Researcher: The target is a nucleotidyltransferase domain-containing protein from Sulfitobacter litoralis, possibly a single domain of it. The site spans a helix and the strands and loops beside it, and the binder is a 78-residue minibinder.

Target sequence: MRDKPQKTKRIDLPSEVKDLVQLCKSEMQAVEVWLFGSRARGDHRPDSDYDLLAVVPDDAPEGIDTPMAAFELRRRSKAHADLLTGRMSEVVNACDVPDTLSYIVAHEGIRIDS

Starting binder: SEKRKELARLLRMVNRYIRMGANPVLKKELEKRGIKIETLEDLEELYKIAKEKYEKGEISKKVYENVEFFLEFFKELQ

In silico complex, binder last:
């Protein structure tokens, strides 16, 4: 039997960021959480925020992935992070459209919710 | 202050939402007008633009409501 885990690069994450990832999964029903931006590219400054995208199922309840919900989760975790959200189909449909968040994550993102 | 730090973080989130969103209409309009989202007044202008674009069918209801929310939330945090 061949077991090939998906390529998820290991990034040392602050405990507050790990907590935020778990909140995304438990409270927003996120099925994926992606790191993007300078921390994913490795060209960050030591004090750079963690840029996160939480991907939720298309059928997740309305209101669960709003900017308010994301901002409040980030505040509760106290993470030095910026949290954005997207529905699965929106993310997939835009991953080949330059200048979108989906495109950036598709090209530089590191999955961190494993 | 802690409040001012959270307001700045909210504005960064708004800028990311607009600049990296799948709907480039608001991004292009802000660039045309030279607006950087840095103050409450900038966010009020963004809301006016979003309302106009929504009424013309150029942005979705979801995008318009998110912009309305950014303005309301900023006012609550102030």
């Amino acid at each position: 039997m061949r077991d090939k885990p998906q390529k998820t690069k290991r990034i040392d994450l602050p405990s507050e960021v790990k907590d935020l990832v778990q909140l995304c999964k438990s409270e927003m029903q996120a099925v994926e959480v992606w790191l993007f931006g300078s921390r994913a590219r490795g060209d960050h400054r030591p004090d750079s925020d963690y840029d996160l995208l939480a991907v939720v199922p298309d059928d997740a309840p309305e209101g669960i992935d709003t900017p308010m919900a994301a901002f409040e989760l980030r505040r509760r975790s106290k993470a030095h992070a910026d949290l954005l959200t997207g529905r699965m189909s929106e993310v997939v449909n835009a991953c080949d459209v330059p200048d979108t968040l989906s495109y950036i994550v598709a090209h530089e993102g590191i999955r961190i919710d494993s | 202050s802690e409040k001012r730090k959270e307001l700045a973080r909210l504005l960064r989130m708004v800028n990311r939402y607009i600049r990296m969103g799948a709907n480039p209409v608001l991004k292009k309009e802000l660039e045309k007008r030279g607006i950087k989202i840095e103050t409450l007044e900038d966010l009020e202008e963004l809301y006016k633009i979003a309302k106009e674009k929504y009424e013309k069918g150029e942005i979705s209801k979801k995008v318009y409501e998110n912009v309305e929310f950014f303005l309301e939330f900023f006012k609550e945090l102030q």

How do they meet?

Modeller: Every structure and outcome here is a computed prediction, with no assay behind it. The binder's first and fourth helices face a target surface with an acidic patch (D49, D51, D82), a nonpolar stretch (P67, M68, F71) and a basic pair (R74, R75). Each variant is compared with the parent sequence, the best design so far.

Researcher: What does R9→N/L10→M/L77→A do?

Modeller: Predicted affinity falls sharply, and no reliable pose emerges. In the parent, binder R9 forms salt bridges with target D49 and D82, L10 rests against target F71, and L77 grazes the site. Losing the arginine may matter, but the substitutions cannot be separated.

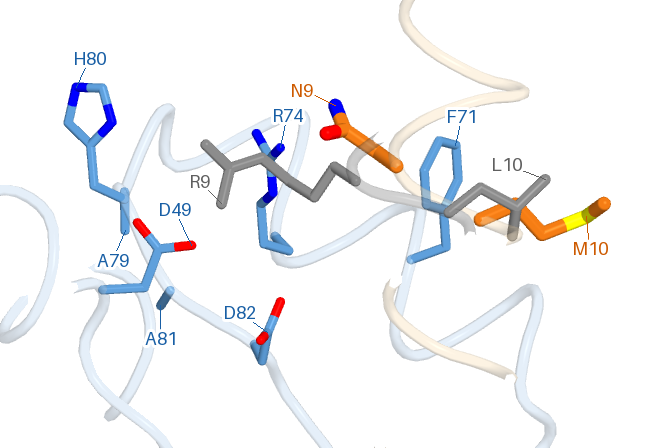
R9→N and L10→M near target D49, F71 and D82, with old side chains gray, new ones orange and target residues blue. The close-ups each come from a single predicted structure, whose polar contacts are dashed; the text goes by what most predictions agree on, which may be fewer bonds.

Researcher: And R12→Y?

Modeller: Predicted affinity falls. The arginine's salt bridges to target D49 and D82 give way to a hydrogen bond with D51 and packing against D82. A neutral ring probably suits these clustered carboxylates less well than a positive charge.

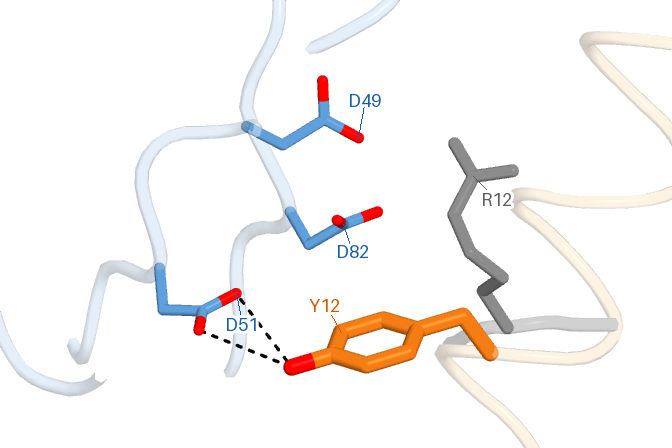
R12→Y with target D49, D51 and D82.

Researcher: What about E6→D?

Modeller: There is little change in predicted affinity. Aspartate is shorter but keeps the salt bridges to target R74 and R75, and also touches F71. Either acid seems to serve, so the parent stays.

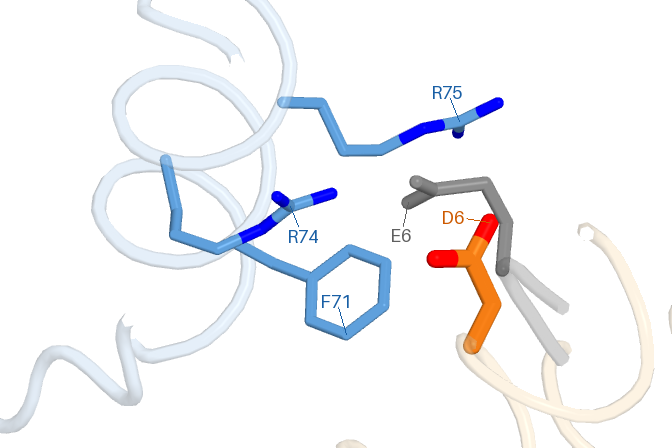
E6→D beside target F71, R74 and R75.

Researcher: How does R9→Q fare?

Modeller: It lowers predicted affinity. Glutamine still lies against target F71 and hydrogen-bonds to R74, but gives up the salt bridges to D49 and D82 and the bond to the A81 backbone. Binder E6 also loses its pairing with target R74. Arginine's charge and reach apparently outweigh any repulsion from R74.

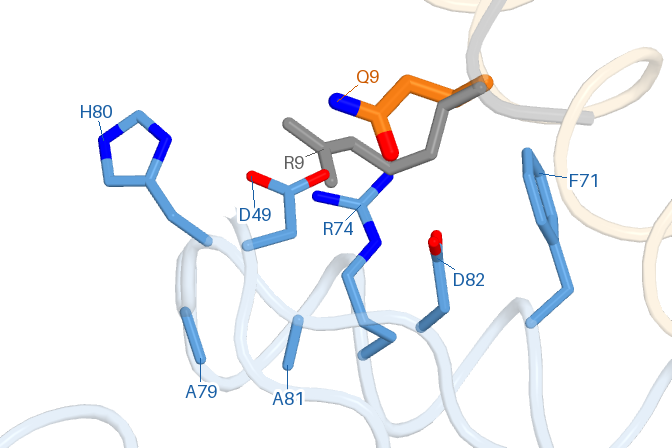
R9→Q among target D49, F71, R74, A81 and D82.

Researcher: What happens with F70→Y?

Modeller: Predicted affinity falls. Both rings sit against target P67, but binder M13 loses its own contact with that proline. The added hydroxyl may disturb a snug nonpolar fit.

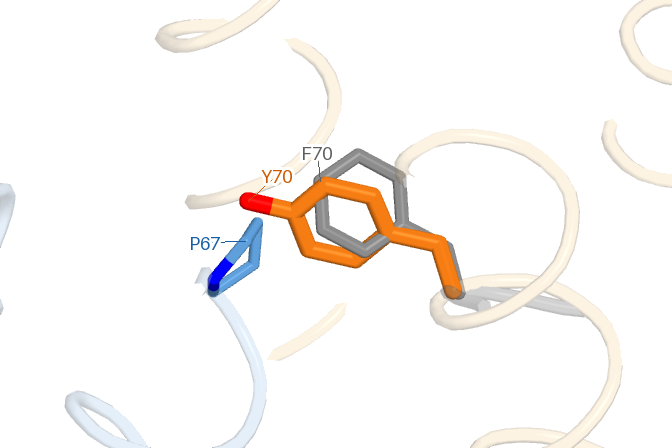
F70→Y next to target P67.

Researcher: And R9→S?

Modeller: This variant falls in predicted affinity. Like glutamine, serine touches target F71 and hydrogen-bonds to R74, without arginine's links to D49, D82 and A81. Neutral polar groups of either length seem unable to replace them.

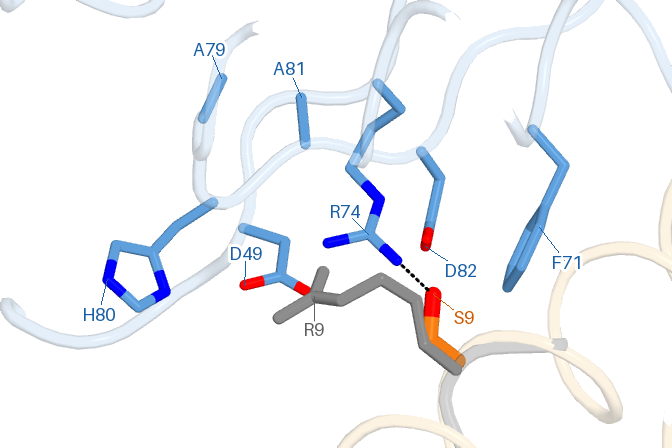
R9→S with target D49, F71, R74, A81 and D82.

Researcher: What comes of R9→G/K62→Y/F70→V?

Modeller: A steep fall in predicted affinity, with no dependable pose. Glycine removes the side chain that reaches the target's acidic patch and tends to destabilize helices, while valine removes the ring that meets target P67. Binder K62 has no lasting target contact to lose. No one substitution can be singled out.

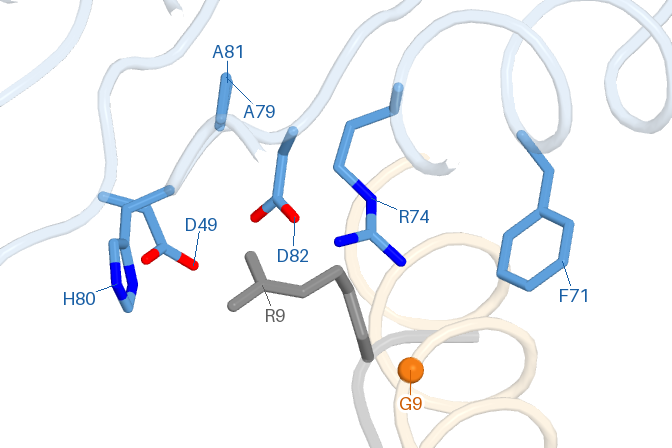
R9→G near target D49, F71, R74 and D82.

Researcher: How about R19→M?

Modeller: Predicted affinity rises, and this becomes the parent sequence. Both side chains only brush target D99, and binder F73 loses its packing on target M68, so the contacts do not explain the gain.

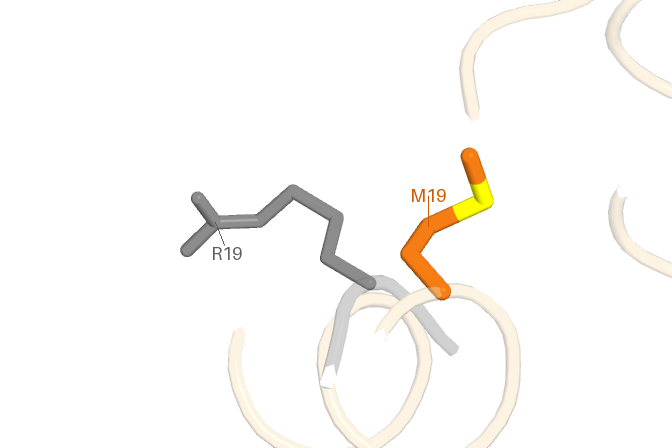
R19→M, with no target residue near enough to be drawn.

Researcher: What does R12→D do?

Modeller: Predicted affinity falls a long way. Where arginine pairs with target D49 and D82, aspartate holds no stable contact. Nearby, binder R16 trades packing on target L84 for D82. An acid facing acids is probably repelled, which would explain a larger loss than with tyrosine.

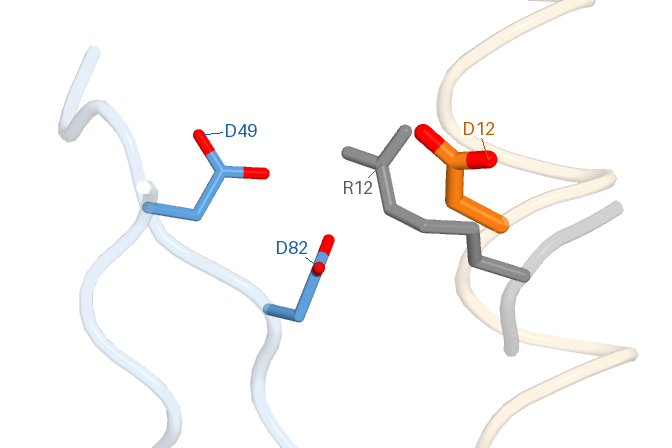
R12→D opposite target D49 and D82.

Researcher: And F73→E?

Modeller: Predicted affinity rises sharply, making this the new parent. The phenylalanine lies against target F71, E72 and R75. Glutamate keeps the F71 contact and adds a salt bridge to R75, and binder F69 now reaches F71 too. The charge pairing plausibly outweighs the nearness of target E72 and the loss of binder R9's contacts with target F71, A81 and D82.

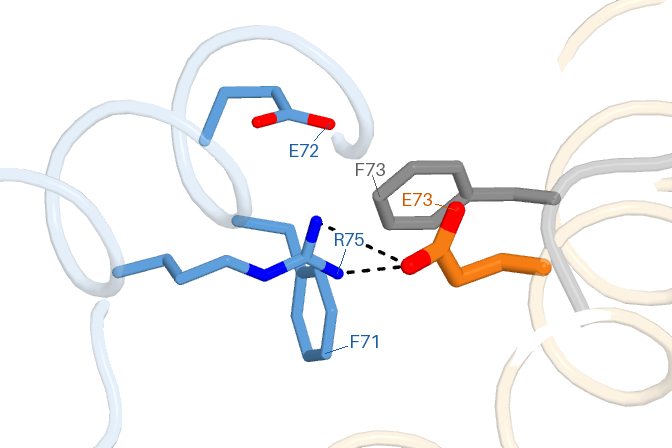
F73→E beside target F71, E72 and R75.

Researcher: What about A22→E?

Modeller: Predicted affinity holds roughly level, and the parent stays. This loop alanine has no consistent target contact. Glutamate reaches target E90, where any benefit from packing may be cancelled by the like charges.

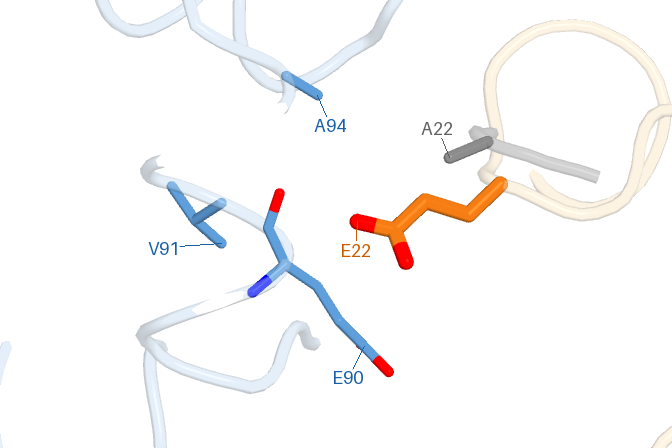
A22→E near target E90, V91 and A94.

Researcher: How does N66→Y turn out?

Modeller: Predicted affinity falls. Asparagine touches only target P67, whereas tyrosine spreads over T66, P67 and M68. The wider contact does not account for the loss, though the ring may be too bulky here.

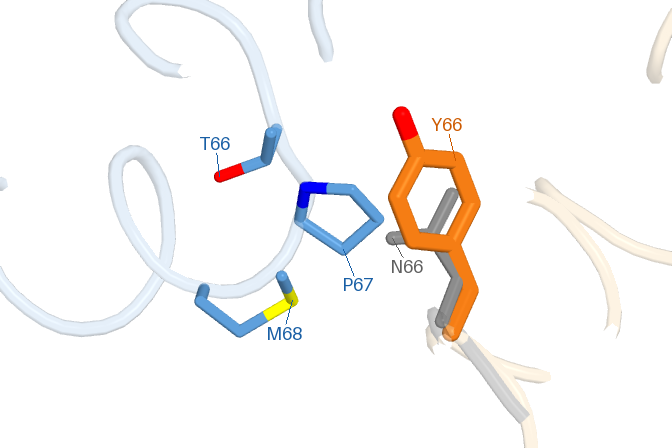
N66→Y against target T66, P67 and M68.

Researcher: And K62→A/Y64→F/F69→W?

Modeller: Together they raise predicted affinity, and all are carried into the parent. Binder positions 62 and 64 stay out of regular contact with the target. Tryptophan covers target P67, M68 and F71, as phenylalanine does. Its larger ring might fit that nonpolar surface better, but the other substitutions could contribute through the binder's own fold.

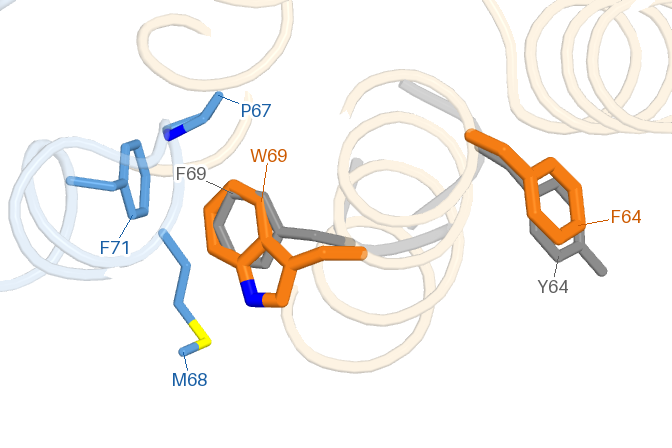
F69→W and Y64→F, with target P67, M68 and F71.

Researcher: What does R12→K give?

Modeller: Essentially unchanged predicted affinity, so R12 stays. Lysine keeps the salt bridge to target D82 and exchanges D49 for D51. Set beside tyrosine and aspartate, this suggests that positive charge matters more than which target acid receives it.

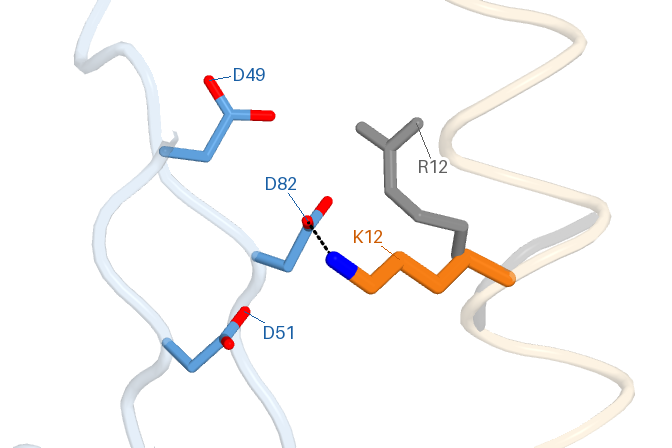
R12→K among target D49, D51 and D82.

Researcher: What happens with E6→K/R12→Q/E73→Q?

Modeller: Predicted affinity falls heavily. Binder positions 6 and 73 lose their salt bridges to the target's basic pair and make no lasting contact, while Q12 has only a hydrogen bond to target D82. The binder shifts, taking L10 off target F71 and M13 off P67. Lost charge matching is the likely cause, though each substitution's share is unknown.

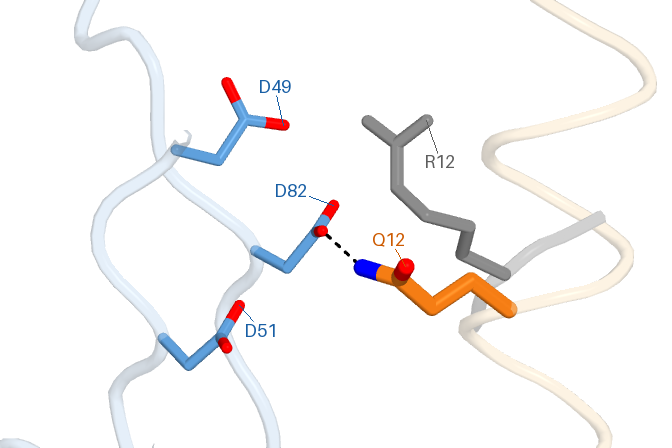
R12→Q with target D49, D51 and D82.

Researcher: And R9→E/A22→T/L77→V?

Modeller: The fall in predicted affinity is large. In the parent, R9 pairs with target D49 and bonds to the A81 backbone. Glutamate pairs with R74 instead, but sits near the negative D82. Binder T22 meets target E90, V77 lacks leucine's packing on target F71, and M20 lets go of target T100, L101 and I104. The charge reversal may contribute, but it is not isolated.

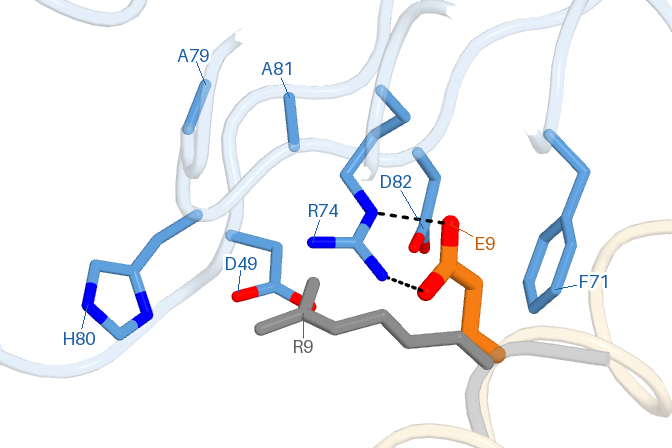
R9→E near target D49, F71, R74 and D82.

Researcher: Which design comes out best overall?

Modeller: The one carrying R19→M/K62→A/Y64→F/F69→W/F73→E. Its predicted affinity is far above the starting binder's, and its interface is modelled with confidence.

Final binder: SEKRKELARLLRMVNRYIMMGANPVLKKELEKRGIKIETLEDLEELYKIAKEKYEKGEISKAVFENVEWFLEEFKELQ

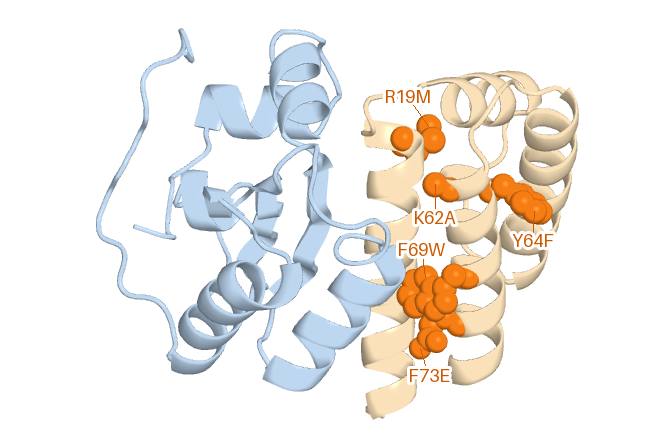
The final complex, with the target pale blue, the binder pale orange and side chains that differ from the start as orange spheres.

Researcher: So what does this target want from a binder?

Modeller: The predictions favor matched charges around a nonpolar core. Facing target D49, D51 and D82, they favor arginine at binder position 9 and arginine or lysine at 12, with R16 alongside. Facing target R74 and R75, they favor acids: glutamate or aspartate at binder 6, and glutamate at 73.

Between these patches, binder L10, M13, Y17, W69, F70 and L77 cover the target's P67, M68 and F71, while binder M20 rests on target T100, L101 and I104. Several of these are never varied alone, so their support comes mainly from the modelled structure. Methionine is favored over arginine at binder 19, for unclear reasons.

The predictions argue against neutral replacements at binder 9, an acid or tyrosine at 12, and tyrosine at 66 or 70, beside target P67.